The target was an IS110 family transposase from Gammaproteobacteria, possibly just one domain of it: MEMVSNFAGIDVASRWLDICLNDGSVERIDNSFTAITEWVASLPQVTAIAMEATGRYHSLLASIAFQHGHTVYVLNPRAVYYYAVGIGRRQKSDKADAAVIRRYLCNEHDNLKPWKPATANQELIKMLTNHRASVVNVNST

The starting design was a 63-residue minibinder: DDIEIQMEVMLKAQTFIEKRGVKDKDIKFDLIDKVMYLWQNIEDEDELFKEVDKVLEEFAKNN

The predicted pose of the binder on its target:
């Protein structure tokens, strides 16, 4: 029986994404279309993926992960911060690290509303990540 | 808003890729990486699209 048992917490920055997975390991990838597409494609099963809202910097990850069938949560940074305080984690800044974000997701996902992109955005991401299945249509056959 | 501009940038790049007949995935992804970097870091819409056009022109020279 498969359950939602894969949880990723993502610390989003302008250049980098720090990814905390179930095993507690943290890896860093570029915050780029290519790196995100490769990472999301590497996930072995449907994953619940959480990130804090960070202006523009979370949008590629959120859209690409959603397009690949993962469950996406774009979190209010204040909610995550006060969660961390409540469990006794020292926060060095207003921004929670990937491990705290993952822990928040694990404990709260049933009470969180999944994020969804606009339909047009999803169609563009799908086109960009999957290659066009057809040649440029000069003949409608 | 930001999502509309992001989509416009992505669509502009995809349309350009299609018009040029580029099939190599790595070449396409490299272009998308470049224009998304610009979108993430240039807030002024007019400046953004000017820089996007420069990237597309350079892409055309190499492909």
């Amino acid at each position: 029986m498969e359950m939602v048992s894969n949880f990723a917490g993502i610390d989003v920055a302008s250049r980098w994404l720090d990814i905390c997975l179930n095993d507690g390991s943290v890896e860093r990838i570029d915050n780029s279309f290519t790196a995100i597409t490769e990472w999301v494609a590497s996930l072995p099963q449907v994953t619940a993926i959480a990130m804090e809202a960070t202006g523009r910097y979370h949008s590629l990850l959120a859209s690409i992960a959603f397009q690949h069938g993962h469950t996406v949560y774009v979190l209010n940074p204040r909610a995550v911060y006060y969660y961390a305080v409540g469990i006794g984690r020292r926060q060095k800044s207003d921004k929670a690290d990937a491990a705290v974000i993952r822990r928040y997701l694990c404990n709260e996902h049933d009470n969180l509303k999944p994020w969804k992109p606009a339909t047009a955005n999803q169609e563009l991401i799908k086109m960009l990540t999957n290659h066009r299945a057809s040649v440029v249509n000069v003949n409608s056959t | 808003d930001d999502i509309e501009i992001q989509m416009e940038v992505m669509l502009k790049a995809q349309t350009f890729i299609e018009k040029r007949g580029v099939k190599d995935k790595d070449i396409k992804f490299d272009l998308i990486d470049k224009v998304m970097y610009l979108w993430q870091n240039i807030e002024d819409e007019d400046e953004l699209f000017k820089e996007v056009d420069k990237v597309l022109e350079e892409f055309a020279k190499n492909n």

The site was mostly helical. One side offered the target's hydrophobic Leu124, Ile125, Met127 and Leu128, next to Ala120, Asn121 and a loop containing Ala118. The other offered Phe33, Thr34 and Thr37, along with Arg56, Tyr57, Ser59 and Leu60. The binder's first helix lay mainly along the first group, and its second helix mainly along the other.

Every structure and binding effect we will discuss was computed, and none was measured. Each candidate was made from the best design so far, the working design, and compared with it.

## Candidate 1

Q6R was predicted to impair binding severely. The binder's Gln6, in the first helix, had hydrogen-bonded to the target's Asn121, and with arginine the complex could not be modelled reliably. A longer, positively charged side chain may fit poorly here, not far from the target's Arg56.

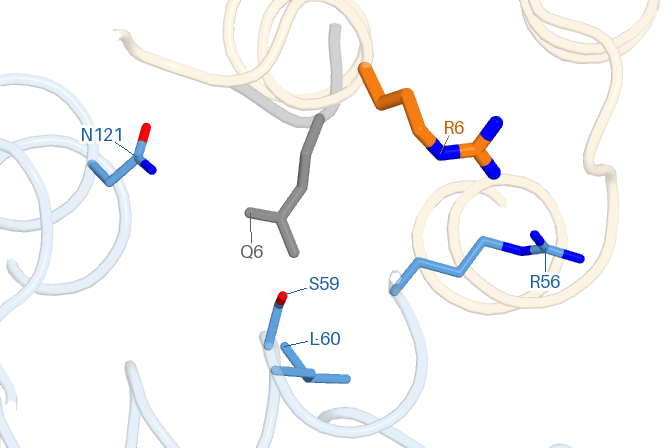
Q6R near target Arg56, Ser59, Leu60 and Asn121, with the old side chain gray, the new one orange and target residues blue. These views use one predicted model apiece and draw its polar contacts as dashes; the text counts only contacts that most of the models share.

## Candidate 2

M10L with K23Q was predicted to be about neutral. Binder position 10 stayed against the target's Leu128 and traded Ile125 for Leu124, one hydrophobic neighbor for another. The binder's loop residue Gln23 only grazed target His131, while its Lys28 gained contact there and its Gln6 lost the bond to Asn121. Neither substitution was kept.

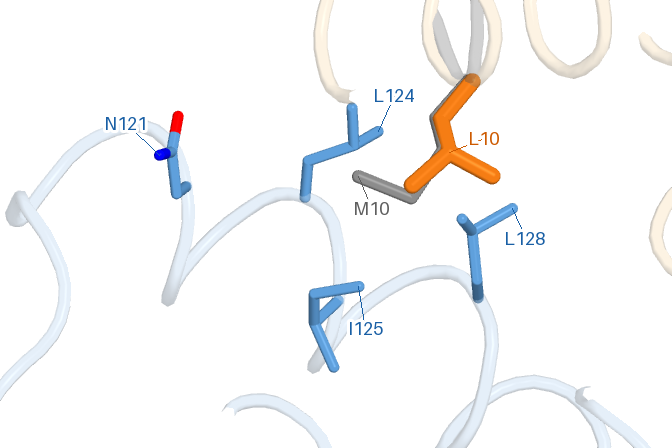
M10L among target Asn121, Leu124, Ile125 and Leu128.

## Candidate 3

With K23R, K28L, F29Y and M36P, computed binding went down sharply, and no dependable pose emerged. Binder positions 23 and 28 had lacked steady contacts, whereas Phe29 had rested against the target's Phe33, Thr34, Thr37 and Thr129, and Met36 against Leu60. Proline is a natural suspect because it disrupts helical hydrogen bonding, but it was not tested alone.

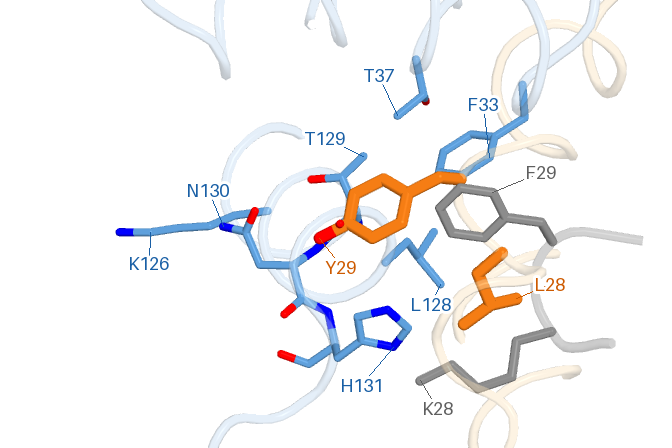
F29Y and K28L overlaid on the earlier design's pose, near target Phe33, Thr37, Thr129 and His131.

## Candidate 4

I3E was predicted to improve binding. Near the start of the binder's first helix, Ile3 had only brushed the target's Ser59. Glutamate instead reached the loop at Ala118, lying against it and hydrogen-bonding to its backbone. A carboxylate suits an exposed backbone amide, which probably explains the gain. I3E entered the working design.

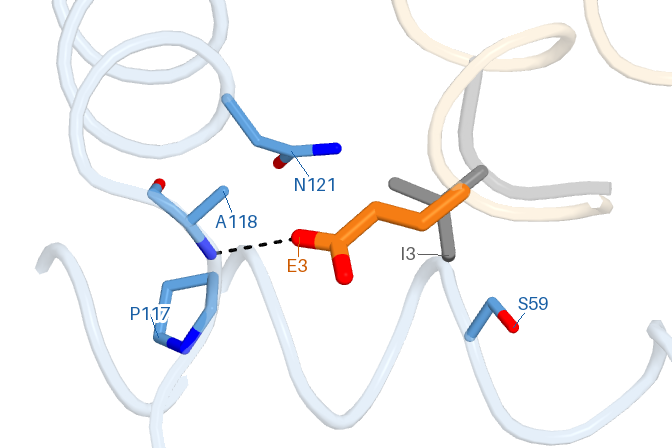
I3E with target Ser59, Pro117, Ala118 and Asn121.

## Candidate 5

The combination of Q6L, E18W, I32Y and M36W ranked lower. The binder's Trp36 reached beyond target Leu60 to Phe33 and Ile125 and hydrogen-bonded to Ser59. Its Tyr32 kept isoleucine's partners, and Trp18 skimmed Ala133 and Ser134. But Leu6 made no steady contact, Glu3 lost its bond to Ala118, and Asp2 stopped lying against Arg56. Added bulk on the second helix may have come at the expense of the first.

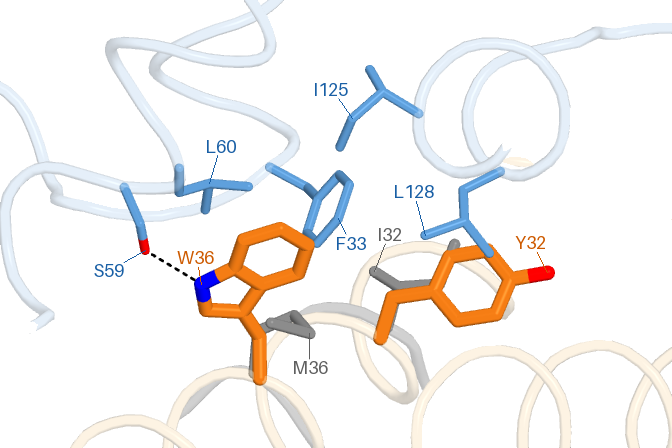
M36W and I32Y with target Phe33, Ser59, Leu60, Ile125 and Leu128.

## Candidate 6

Q6I with D33E was predicted to be strongly deleterious, and the binder's placement became uncertain. Its Asp33 had hydrogen-bonded to the backbone of target Phe33 and Thr34, and to the Thr34 side chain. Glutamate keeps the charge but may overshoot that arrangement. Isoleucine also removed the polar group at position 6, so either substitution could be responsible.

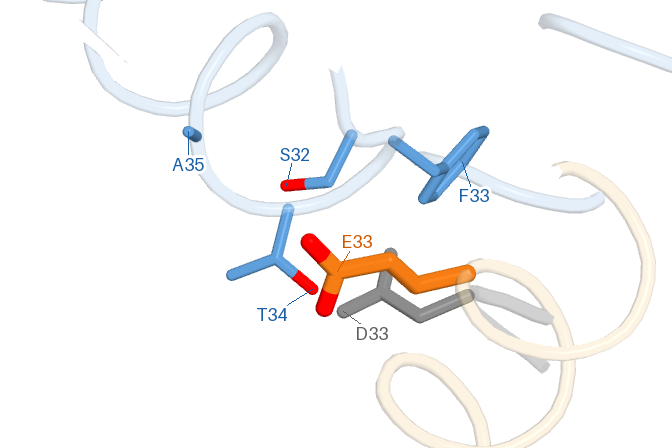
D33E placed on the earlier design's pose, beside target Ser32, Phe33, Thr34 and Ala35.

## Candidate 7

E3M and K25E lowered computed binding. The binder's Met3 could not reproduce glutamate's hydrogen bond to target Ala118 and made only glancing contact with Ser59, Ser63 and Asn121. Position 25 stayed against His131 despite its reversed charge, while binder Phe29 lost Thr129. The missing loop bond is a plausible cause.

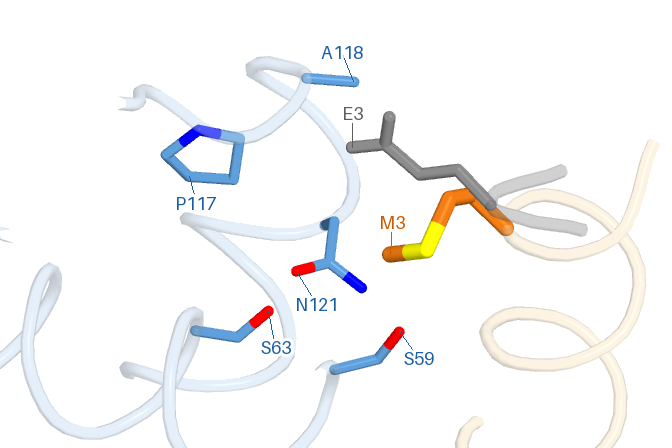
E3M near target Ser59, Ser63, Pro117, Ala118 and Asn121.

## Candidate 8

E3A with K28I was also predicted to impair binding. The binder's Ile28 settled against target His131, where lysine had merely skirted nearby residues, and its Gln14 gained a hydrogen bond to that histidine. However, Ala3 was too short to reach Ala118, and Phe29 again lost Thr129. The gains at His131 apparently did not compensate.

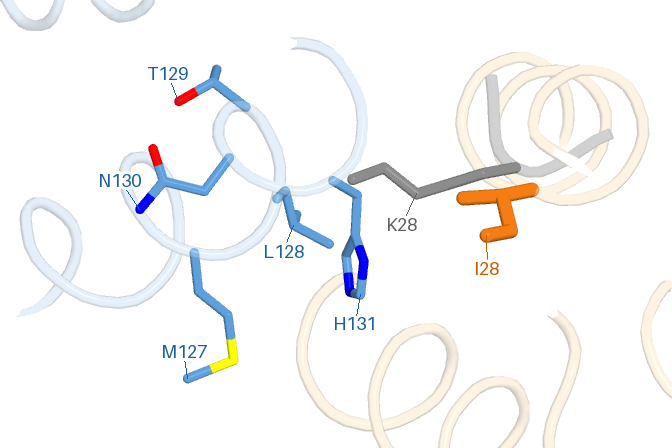
K28I alongside target Met127, Leu128, Asn130 and His131.

## Candidate 9

Q6A, E18A, K28N and D33S together ranked far lower and gave no trustworthy complex. Binder positions 18 and 28 had contributed little contact, so suspicion falls on the other two. Alanine cannot make Gln6's side-chain hydrogen bond, and serine lacks the carboxylate with which Asp33 held the target's Phe33 and Thr34.

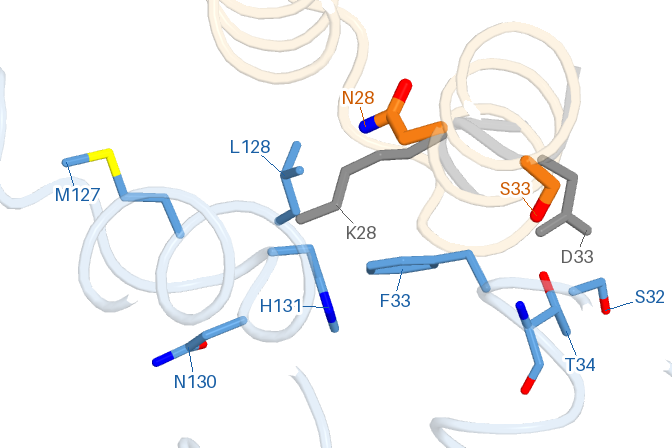
D33S and K28N superimposed on the earlier design's pose, near target Phe33, Thr34, Met127 and Asn130.

## Candidate 10

For K28Y with D33K, computed binding fell steeply, leaving the pose unresolved. The binder's Asp33 sat at the start of a target helix, where free backbone amides favor a negative hydrogen-bond acceptor. Lysine offers a positive donor instead. That mismatch is a likely reason, although the bulkier Tyr28 may have contributed.

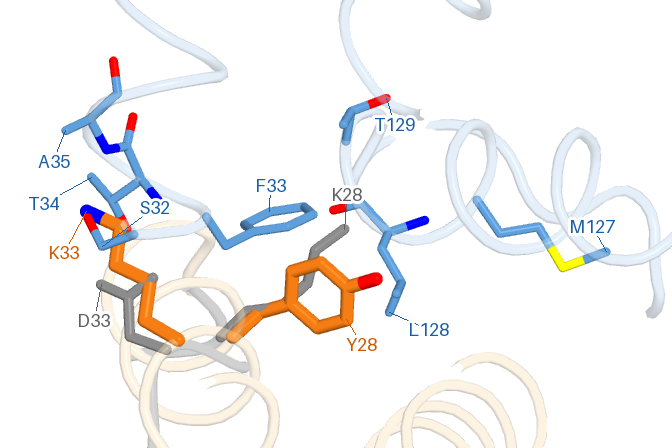
D33K and K28Y set onto the earlier design's pose, with target Phe33, Thr34, Met127 and Leu128.

## Candidate 11

M10I, Q14V, E18F and I32S were predicted to impair binding greatly, with no reliable arrangement found. The binder's Met10, Gln14 and Ile32 had all touched target Leu128. Serine strips hydrophobic surface from that cluster, and beta-branched isoleucine and valine have less reach and suit helices less well. The cluster may have loosened, while the role of Phe18 is unclear.

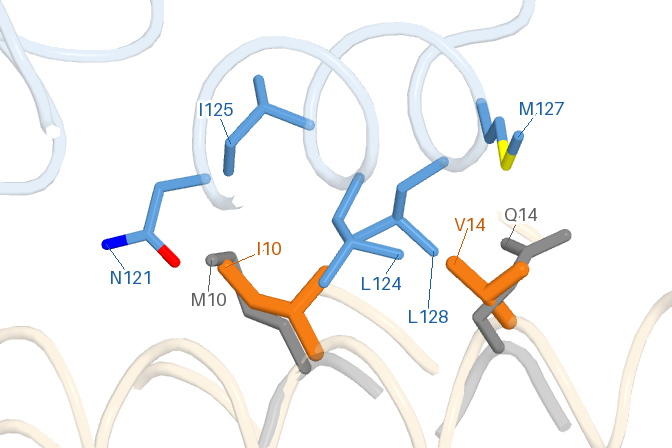
M10I and Q14V facing target Leu124, Ile125, Met127 and Leu128.

## Candidate 12

M10L, L11M, I17L and Q40M ranked much lower, again without a credible pose. The binder's Met10 had lain on the hydrophobic patch, Leu11 had grazed target Leu124, and Ile17 had no steady partner. Gln40 had rested against Tyr57, and replacing it removed a polar amide. These contacts do not explain so large a predicted loss from mostly conservative substitutions.

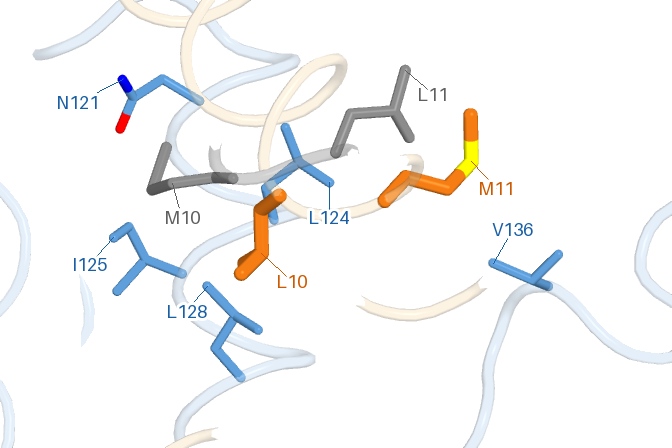
M10L and L11M mapped onto the earlier design's pose, near target Asn121, Leu124, Ile125 and Leu128.

## Candidate 13

M7Y with F29Y was predicted to be beneficial. The binder's Tyr7 kept methionine's contacts with target Ala120 and Asn121 and extended to Leu124. Tyr29 kept its ring against Phe33, Thr34 and Thr37 and hydrogen-bonded to the backbone of Thr129. Meanwhile, Asn121 exchanged its bond with binder Gln6 for one with the Glu3 backbone. Both surfaces mix polar and nonpolar groups, which may suit tyrosine, though the credit cannot be divided. Both substitutions were carried forward.

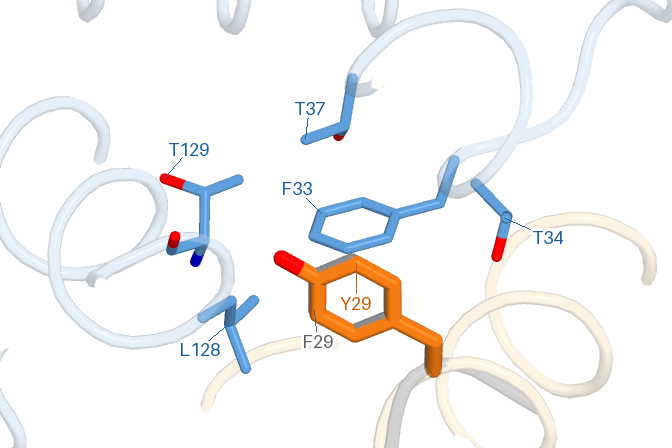
F29Y with target Phe33, Thr34, Thr37, Leu128 and Thr129.

## Candidate 14

M10L with M36I sent computed binding far down. The binder's Ile36 still touched target Leu60, and Leu10 kept Leu124 and Leu128 but lost Ile125. Elsewhere, the Glu3 backbone bond to Asn121 disappeared and Trp39 left Ser59. Since M10L had been tolerated in candidate 2, the branched Ile36 is the likelier problem, although these modest contact changes hardly account for the size of the drop.

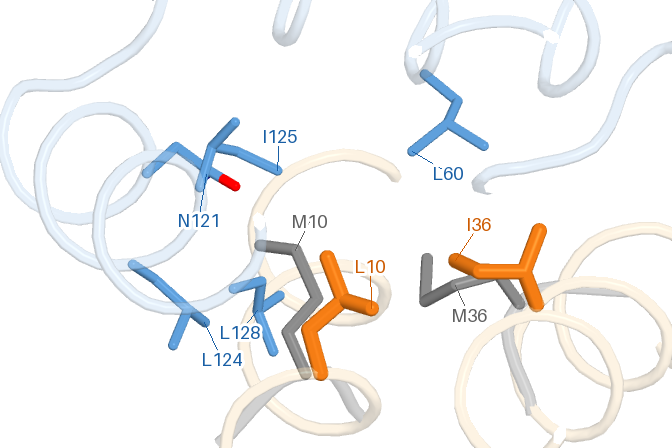
M10L and M36I with target Leu60, Leu124, Ile125 and Leu128.

## Candidate 15

Y7W, Q14S, I32L and Q40N were predicted to be highly deleterious. The binder's Trp7 hydrogen-bonded to target Asn121 but gave up Ala120, and the short Ser14 lost Leu124 and Met127. Leu32 and Asn40 kept their predecessors' partners. Binder Asp2, Glu3 and Met10 also lost interactions, suggesting that the first helix sat less snugly overall.

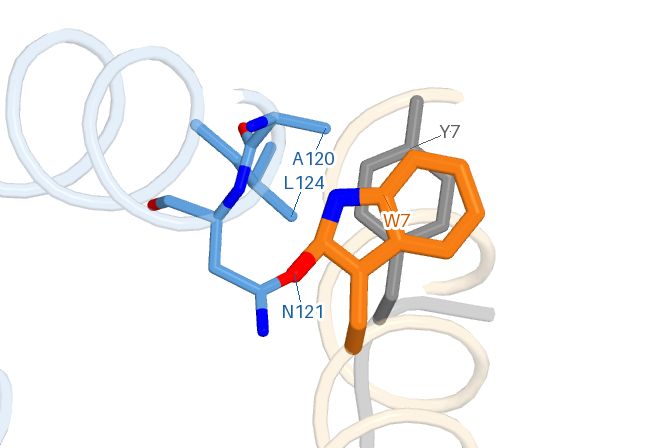
Y7W against target Ala120, Asn121 and Leu124.

## Candidate 16

E3D with E18S ranked lower. The binder's Asp3 kept the negative charge but lost the hydrogen bonds to target Ala118 and Asn121. Ser18 gave up only a faint contact with Met127. Aspartate is one methylene shorter than glutamate, so reach, and not just charge, seems to matter at position 3.

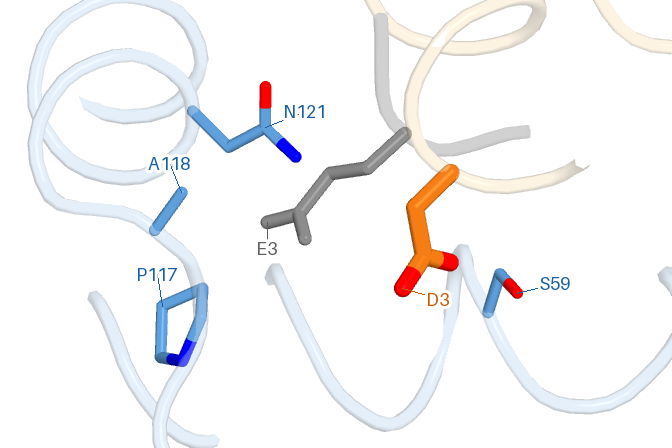
E3D near target Ser59, Pro117, Ala118 and Asn121.

## Candidate 17

With M10L, I32Y, L38A and W39F, computed binding went up. The binder's Leu10 narrowed its contacts to target Leu128, Tyr32 stayed against Phe33 and Leu128, and position 38 remained out of contact. Phe39 preserved tryptophan's interactions with Arg56 but released Ser59. Binder Gln6 now lay against Ser59, hydrogen-bonding to it and to the Leu60 backbone. Smaller side chains at 10 and 39 may have made room for it, though no substitution was isolated. All four were kept.

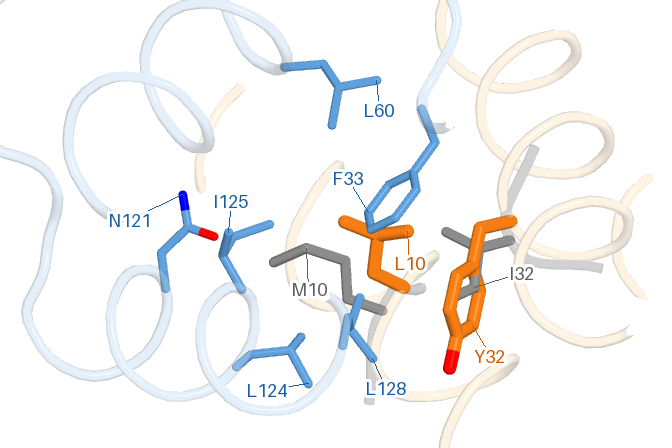
M10L and I32Y among target Phe33, Leu60, Leu124, Ile125 and Leu128.

## What this target wants

Candidate 17 was the best design overall and was predicted to bind far better than the start, with a confidently modelled interface. It carried I3E, M7Y, M10L, F29Y, I32Y, L38A and W39F.

Its sequence was: DDEEIQYEVLLKAQTFIEKRGVKDKDIKYDLYDKVMYAFQNIEDEDELFKEVDKVLEEFAKNN

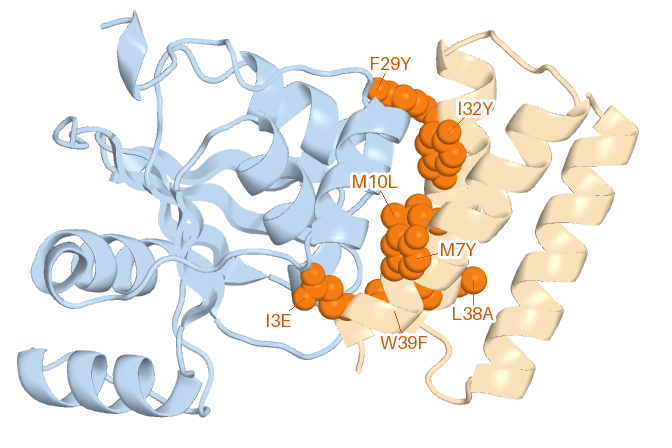
The final complex, with the target pale blue, the binder pale orange and side chains that differ from the start as orange spheres.

The predictions favored a hydrophobic center with precisely placed polar groups around it. In the center, binder Leu10, Tyr32 and the long Gln14 covered target Leu128, while Tyr7 and Leu11 met Leu124. The aromatic rings at binder positions 29 and 32 lay against target Phe33, and the flexible Met36 against Leu60.

Around that center, the models preferred a long acidic side chain at binder position 3 for the Ala118 backbone, and a short one at 33 for the backbone of target Phe33 and Thr34. They favored glutamine at 6, which ended up bonded to Ser59, Leu60 and Ser63, and retained it at 40, beside Asn31 and Tyr57. Target Arg56 was held by a salt bridge from binder Asp2, the ring of Phe39, and backbone hydrogen bonds from positions 39, 42 and 43.

The predictions argued against arginine at binder position 6, and more tentatively against any replacement of Glu3, Gln6, Asp33 or Met36, or a shorter side chain at 14. Most of that evidence came from combined substitutions, so it is weaker for any one residue. Extra bulk or new contacts near target His131 were not enough in candidates that lost the bond to Ala118.